The starting design was an antibody Fv modelled against the carrier domain of the non-reducing polyketide synthase subA from Metarhizium robertsii.

Target sequence: EITEGAGSALFNLLSNHLNYPKGLSPDTPLGALGLDSLVAIQLQSDIEQMFGKNSQLMDINESSTFSTLFHTIFPQQ

Starting design: VH: EVQLVESGGGLVQPGGSLRLSCAASGFTFSYYNIHWVRKAPGKGLEWVARILGSGSSTRYADSVKGRFTISADTSKNTAYLQMNSLRAEDTAVYYCSRDGDYPPSGTDYWGQGTLVTVSS VL: DIQMTQSPSSLSASVGDRVTITCRASQDIDDLLAWYQEKPGKAPKLLIYSADNLQSGVPSRFSGSRSGTDFTLTISSLQPEDFATYYCQQDYGYPYTFGQGTKVEIK

Predicted starting complex, target first:
């Protein structure tokens, strides 16, 4: 069901671009961490490179959270 | 099975250079940070550096900044520690280790270590 | 840097004893503290992560707890294989500093 290491990968990508502490709620909006349109484009690119096609329809914005990104990349289908 | 194997240790004179390797297997390398930790004789553990396995993010302890460079080759599942301007106090067993799974806390797999001796 | 002050630096104990080791952080680190066991000639082994979570494969006689910036590793009934050096490490902020270590000896 859960892809091994996928949560770690997404956490590490977010930490690369934002001040994303380890204990942060997965439902915290990325806008609260200083997400802007440049960072959103960079995150989109890194996510696509790491996870491939699953990220093609992703719209990363200030309302995005770890949880919403994770479920977009790894739908439970 | 997750495995980390260090290599490249040896005897080197002060001011010399050495490159350590950390060969990883059994997990998706680009997903995790790889850390270097050292233990000098008669001393405790000291965190040295880390790199995200994709190669994109690095951090260093102040004691090694400017002298050591951590890098990764994702296609070979290998992290490296280039050690320049070596000093006697760099003498230690060097371990590589991997971040634990999300939510990450601590490092859950370690190699067996490689000995670096800096001595005239 | 976040300093981790570990105590005691060494202790002597008998098989069956309850052993308590403490670490104090120089600032709030949330629950982001790990405990490791180190034996001579062997790599460190993760015992406890996030202050009080037992790592898979670690015997249940090991436990961790937190009170503010004070963290405790407890071995409820010391076994012969538990004679080792124990380290705490914070992973709240880089550099990920270790305590000085506690050597647990027989007797």
């Amino acid at each position: 069901e859960i892809t091994e290491g996928a949560g770690s990968a997404l956490f590490n990508l977010l930490s690369n671009h934002l001040n994303y502490p380890k204990g942060l709620s997965p439902d915290t909006p990325l806008g609260a961490l200083g997400l802007d349109s440049l960072v959103a484009i960079q995150l989109q690119s890194d996510i696509e490179q790491m996870f491939g096609k699953n990220s093609q329809l992703m719209d990363i914005n200030e309302s995005s959270t770890f949880s919403t990104l994770f479920h977009t990349i790894f739908p439970q289908q | 099975e997750v495995q980390l194997v260090e290599s490249g240790g040896g005897l080197v004179q002060p001011g010399g250079s050495l490159r350590l390797s950390c060969a990883a297997s059994g997990f998706t390398f680009s997903y995790y940070n790889i850390h270097w930790v050292r233990k000098a004789p008669g001393k405790g553990l000291e965190w040295v550096a880390r790199i995200l396995g994709s190669g994109s993010s690095t951090r260093y302890a102040d004691s090694v900044k400017g002298r050591f460079t951590i890098s990764a080759d994702t296609s070979k599942n290998t992290a490296y520690l280039q050690m320049n301007s070596l000093r006697a106090e760099d003498t230690a067993v060097y371990y590589c280790s991997r971040d634990g799974d999300y939510p990450p806390s601590g490092t859950d797999y370690w190699g067996q270590g490689t000995l670096v001796t800096v001595s005239s | 840097d976040i300093q981790m002050t570990q105590s005691p630096s060494s202790l002597s104990a008998s098989v069956g004893d309850r052993v308590t080791i403490t670490c104090r952080a120089s600032q709030d680190i949330d629950d982001l503290l790990a405990w490791y066991q180190e034996k001579p000639g062997k790599a460190p082994k993760l015992l406890i992560y996030s202050a009080d979570n037992l790592q898979s494969g670690v015997p249940s006689r090991f436990s961790g707890s937190r009170s503010g910036t004070d963290f405790t590793l407890t071995i409820s009934s010391l076994q012969p294989e538990d004679f080792a050096t124990y380290y705490c490490q914070q992973d709240y902020g880089y550099p990920y500093t270790f305590g000085q270590g506690t050597k647990v000896e027989i007797k």

Residues are numbered sequentially along each chain, with H: marking the heavy chain, L: the light chain and no prefix the target. Structures and binding effects alike are model predictions, and experiments might show something different.

The heavy chain lay along a target helix. H:Y31 rested on G5, A6, A9, M50 and F51, while H:Y102 covered G7, S8, F11 and F66. H:N33 and H:L52 met N12. The light chain gathered around the loop residue K22, which formed a salt bridge with L:D91. Each candidate was built on the best design so far, its parent.

The first candidate changed Y to F at position H:102 and was predicted to bind worse. The tyrosine had lain against G7, S8, F11 and F66. Phenylalanine lacks only its hydroxyl, yet the model could not place this candidate reliably, so the cause remained unclear.

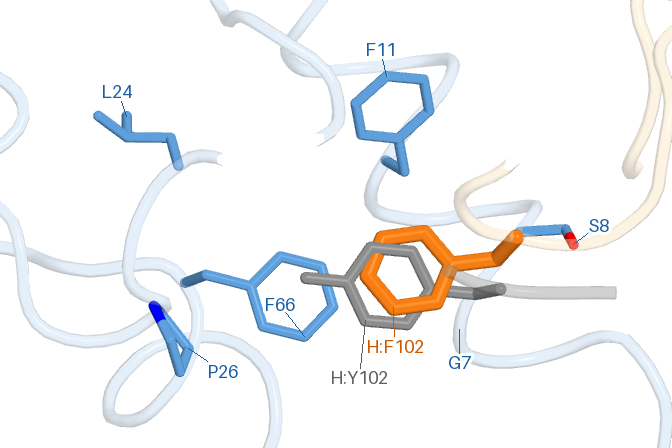
Y to F at H:102 near G7, S8, F11 and F66, with the old side chain gray, the new one orange and the target's residues blue. In every panel, a dashed line is a polar contact in that particular model; a bond that most other predictions lack is treated as absent in the text.

Changing D to P at position L:91 and Y to W at position L:96 made the modelled interaction much weaker, and no dependable pose emerged. The aspartate had paired with K22's charge and the tyrosine had hydrogen-bonded to it. Losing both polar partners probably left the lysine poorly accommodated.

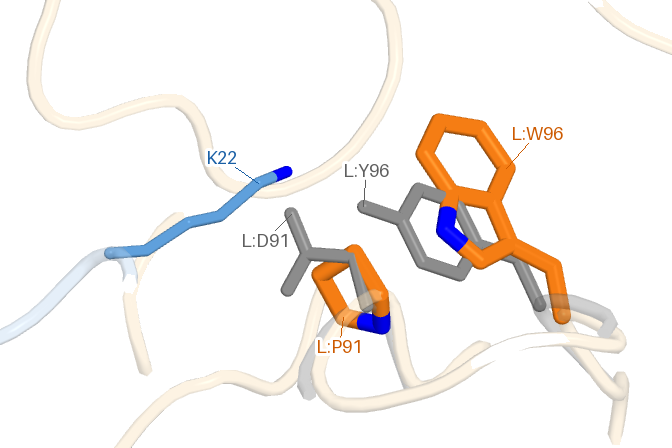
D to P at L:91 and Y to W at L:96 beside K22, laid onto the parent's pose.

With S to R at position H:30, in CDR-H1, the predicted effect was positive. Serine had only grazed M50. The longer arginine lay against it and hydrogen-bonded to its backbone, suggesting that reach mattered here. This candidate became the parent.

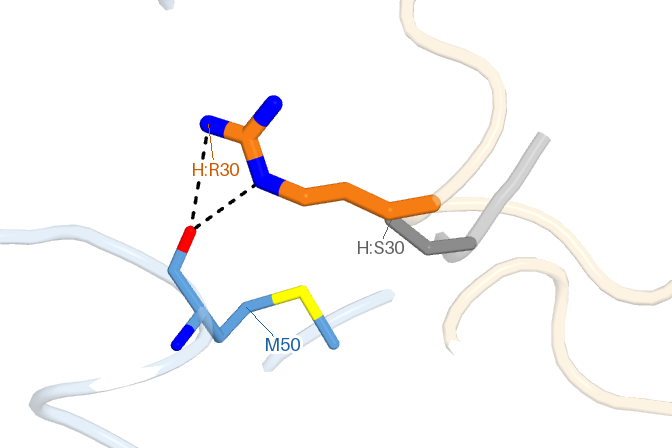
S to R at H:30, next to M50.

Next came Y to H at position H:32 and N to T at position H:33, a pair that was superior by the score and was kept. Locally, the contacts did not explain it: the hydrogen bonds from these positions to G5 and N12 both disappeared. Elsewhere, H:R98 gained a salt bridge with E4, H:D99 bonded to S8, and H:Y31 formed a backbone bond with A9. The loops may have settled more favorably.

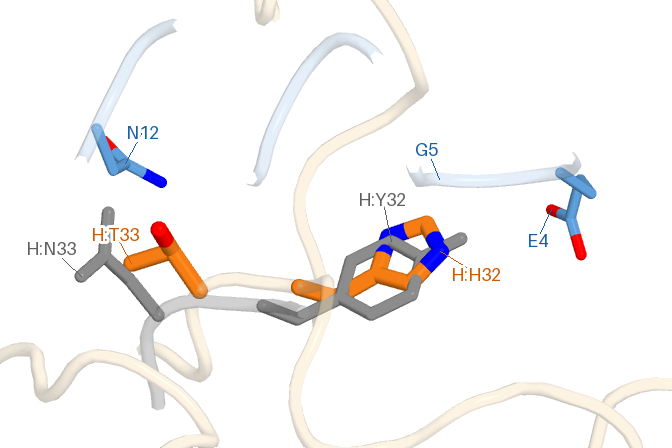
Y to H at H:32 and N to T at H:33, with E4, G5 and N12.

A candidate with R to H at position H:98 and D to T at position H:99 was expected to be a much weaker binder. These shorter or less charged CDR-H3 residues lost the E4 salt bridge and the S8 hydrogen bond. The pose also shifted, and H:P104 came away from F11.

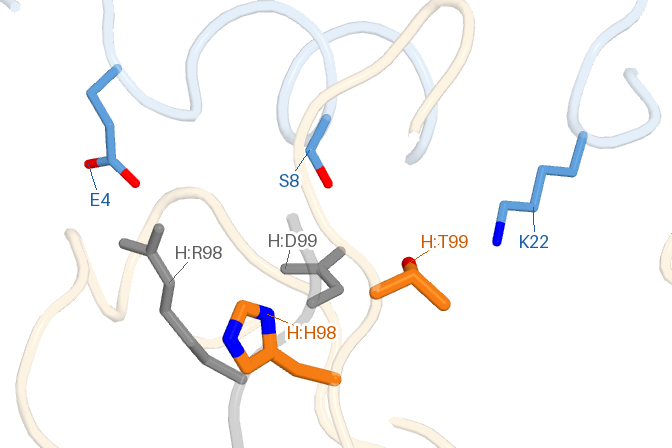
R to H at H:98 and D to T at H:99, with E4, S8 and K22.

Combining S to L at position H:54 with Y to K at position H:102 proved far inferior by the score, leaving the pose uncertain. The serine had hardly reached M50, whereas the tyrosine had covered G7, F11 and F66 and bonded to the L24 backbone. A charged, flexible lysine plausibly suited that greasy patch badly, though the leucine's share was unknown.

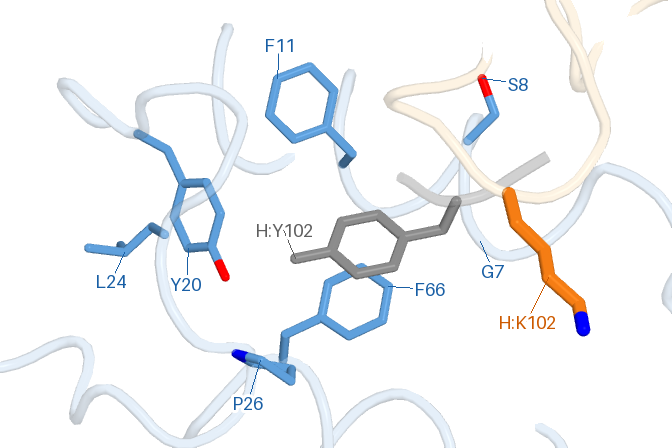
Y to K at H:102, laid onto the parent's pose near F11, L24 and F66.

The pairing of D to T at position H:99 and Y to H at position H:102 was predicted to bind much worse. Again the model found no convincing placement. The changes removed S8's acidic partner and put a smaller, more polar ring where tyrosine had met F11 and F66. Either could have been responsible.

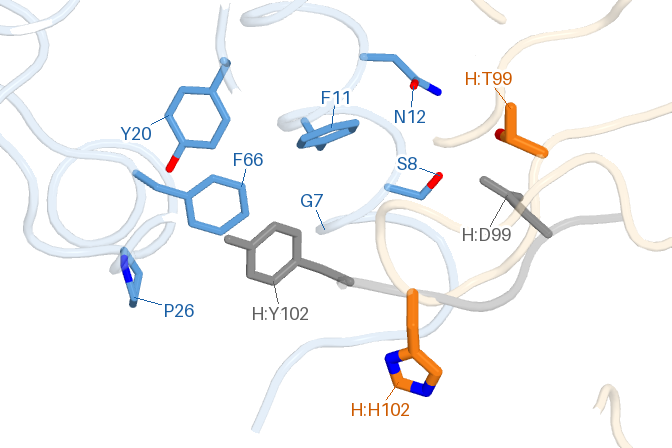
D to T at H:99 and Y to H at H:102, with S8, F11 and F66.

After L to F at position H:52, in CDR-H2, the modelled interaction got stronger. Leucine had touched N12 alone, while the flat ring extended to N16, one helical turn along. That wider coverage apparently outweighed two lost light-chain hydrogen bonds to K22, and the change was carried forward.

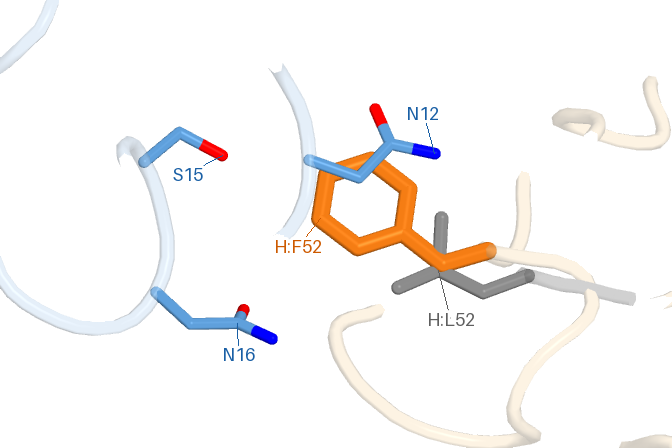
L to F at H:52, beside N12, S15 and N16.

For D to F at position H:101, the predicted effect was strongly negative. This CDR-H3 aspartate had been hydrogen-bonding to the backbone of G5, G7 and S8. The start of a helix exposes backbone NH groups, which a carboxylate is well suited to cap. Phenylalanine could not do that and merely leaned on E4.

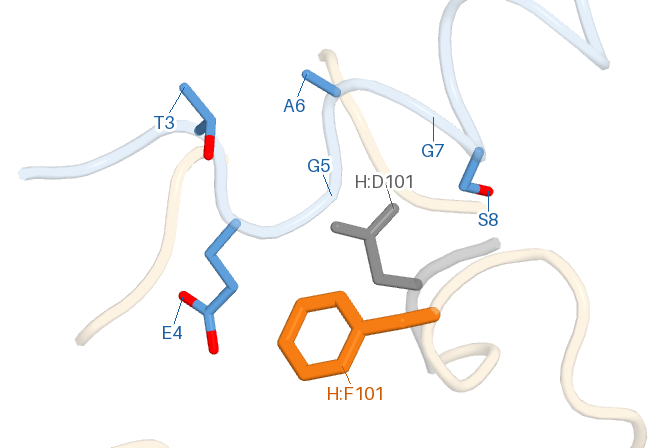
D to F at H:101, with E4, G5, G7 and S8.

Another candidate carried D to S at position H:101 and Y to W at position L:96, and was inferior by the score. Serine can cap helices, but here it kept no lasting contact, perhaps being too short and uncharged. Tryptophan only brushed K22, as the tyrosine had in this parent, so the lost cap was the likelier cause.

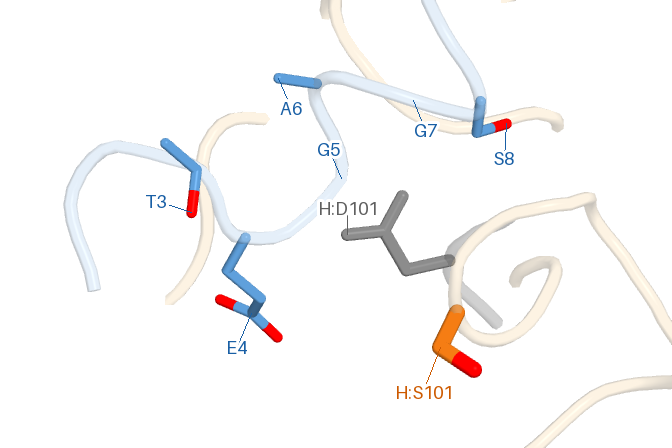
D to S at H:101, near G5, G7 and S8.

Changing F to I at position H:52 alongside Y to T at position H:102 gave a much weaker predicted binder. Isoleucine held N12 but lost N16. Threonine still touched F66 but gave up G7, F11 and the bond to L24. With two rings removed at once, the cost could not be divided between them.

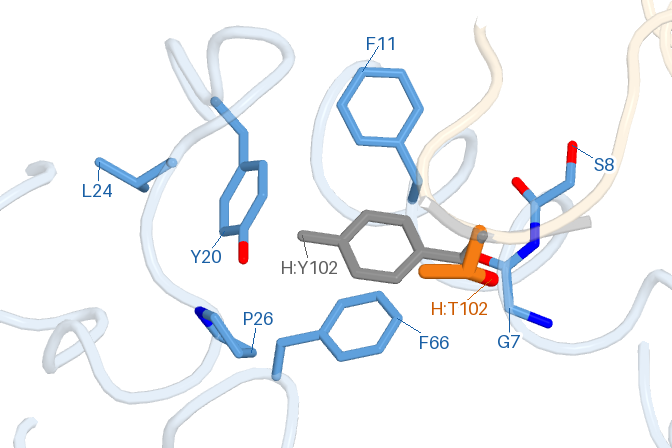
Y to T at H:102, with G7, F11, L24 and F66.

On its own, D to H at position H:99 weakened the modelled interaction sharply. Histidine traded the hydrogen bond to S8 for one to K22. With that lysine so close, the missing negative charge may have mattered more than which bond formed.

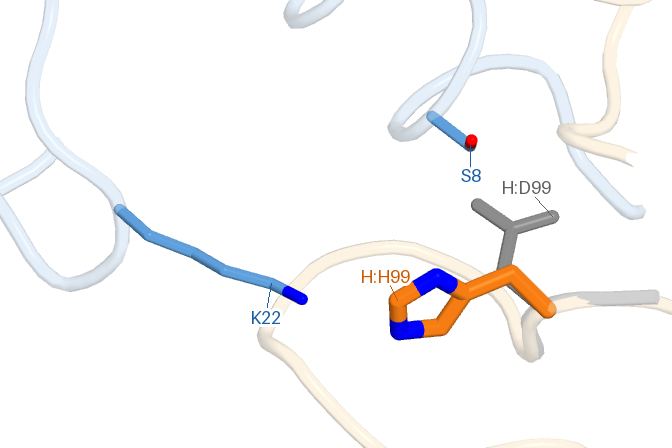
D to H at H:99, with S8 and K22.

The candidate with Y to G at position H:31 was far inferior by the score. A backbone bond to S8 survived, but all the packing against G5, A6, A9, M50 and F51 vanished, and H:R30 lost its bond to M50. The ring seems to have filled the space beside the small helix residues while bracing its neighbor.

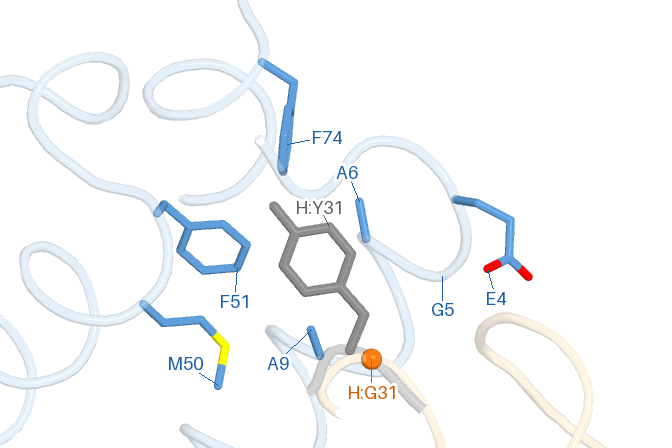
Y to G at H:31, with G5, A6, A9, M50 and F51.

Together, F to A at position H:52 and L to F at position L:32 left predicted binding about the same, and the parent stayed. Alanine lost N16 and scarcely met N12, while the new CDR-L1 ring reached G23 as well as K22. Backbone bonds to S8 and K22 appeared, and the L:D91 salt bridge went. Gains may have offset losses, but a ring at H:52 was evidently not indispensable.

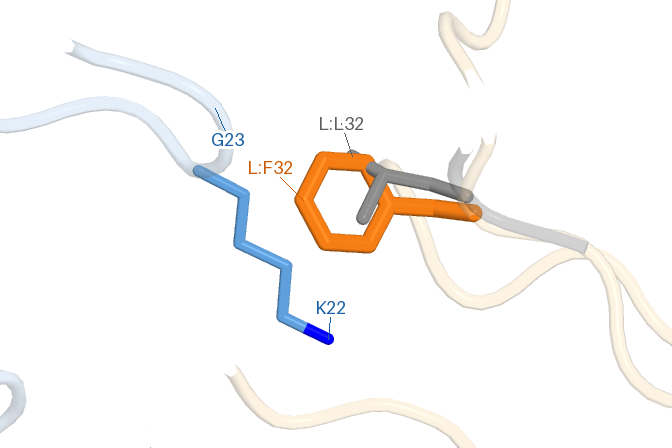
L to F at L:32, beside K22 and G23.

The combination of H to Y at position H:32 and L to P at position L:32 was predicted to bind better and became the parent. The restored tyrosine regained its bond to the G5 backbone, and proline kept contact with K22. H:D99 switched from S8 to a salt bridge with K22, while H:R98 released E4. Neither change could be credited separately.

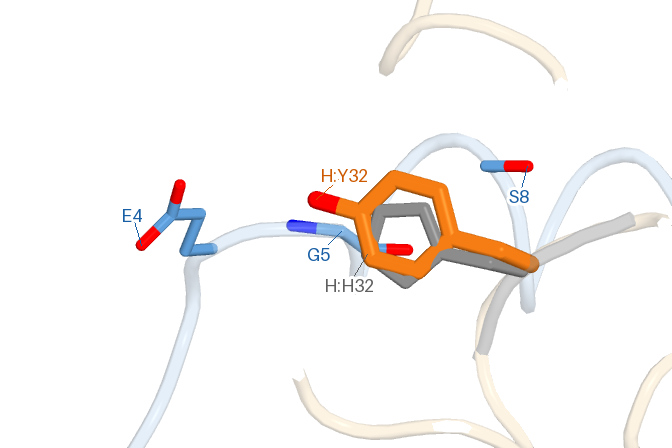
H to Y at H:32, with E4, G5 and S8.

With D to R at position H:101, the design was expected to be a far weaker binder. The bonds to G5, G7 and S8 were lost, and arginine found no stable partner. A long, positive side chain is a poor match for the partial positive charge at a helix's start, which fitted the capping interpretation.

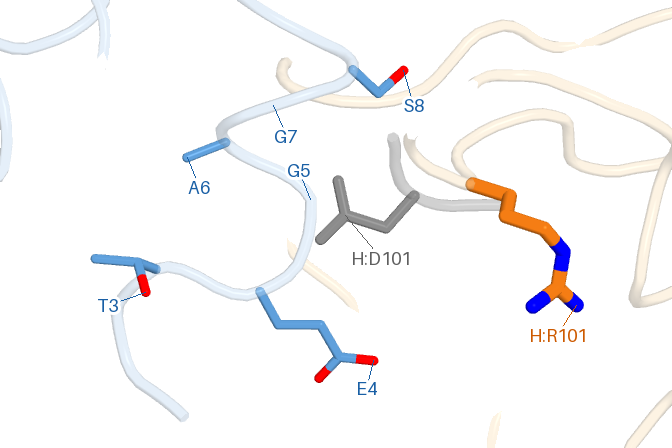
D to R at H:101, near G5, G7 and S8.

Tested alone, F to I at position H:52 had a strongly negative predicted effect. Contact with N16 disappeared, and both H:Y31 and H:D101 lost bonds to S8. Since leucine and alanine had been workable in other settings, lost coverage was probably only part of the story. Isoleucine's branch near the backbone may have disturbed how the loops sat.

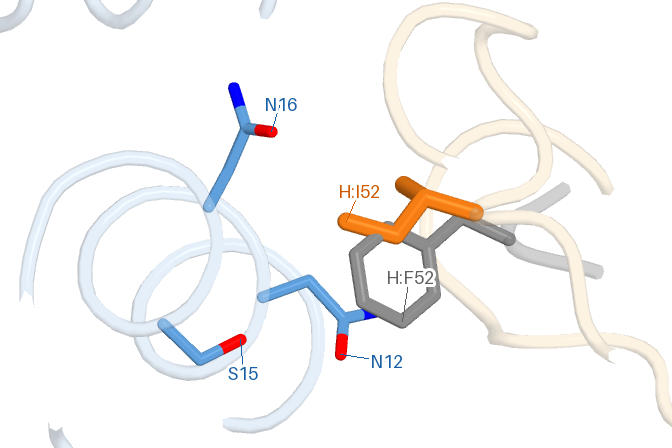
F to I at H:52, beside N12, S15 and N16.

The best design overall was therefore the one that introduced L:P32. It differed from the start by H:R30, H:T33, H:F52 and L:P32, and was predicted to bind far better, with a confidently modelled interface.

Final design: VH: EVQLVESGGGLVQPGGSLRLSCAASGFTFRYYTIHWVRKAPGKGLEWVARIFGSGSSTRYADSVKGRFTISADTSKNTAYLQMNSLRAEDTAVYYCSRDGDYPPSGTDYWGQGTLVTVSS VL: DIQMTQSPSSLSASVGDRVTITCRASQDIDDPLAWYQEKPGKAPKLLIYSADNLQSGVPSRFSGSRSGTDFTLTISSLQPEDFATYYCQQDYGYPYTFGQGTKVEIK

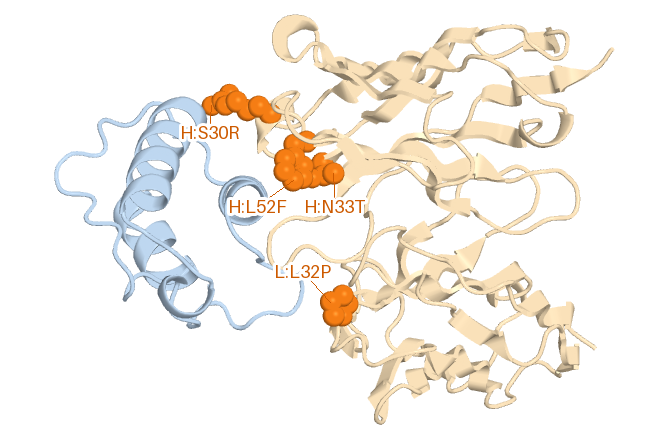
The whole final complex, with the target pale blue, the binder pale orange and side chains that differ from the start as orange spheres.

For this target, the predictions favored three main anchors: tyrosine at H:31 against A6, A9, M50 and F51, aspartate at H:101 on the backbone of G5, G7 and S8, and tyrosine at H:102 over F11 and F66. They also favored acidic partners for K22, at H:99 and L:91. Around that core, the preferred residues were a long arginine at H:30 reaching M50 and a phenylalanine at H:52 spanning N12 and N16. H:Y32 at G5, H:T33 at N12 and L:P32 at K22 completed the interface, though each was supported only as part of a pair.

The predictions argued against stripping the ring from H:31, replacing the aspartates at H:99 or H:101, removing K22's light-chain polar partners together, or putting isoleucine at H:52. No candidate that replaced H:Y102 matched its parent, even the one with phenylalanine.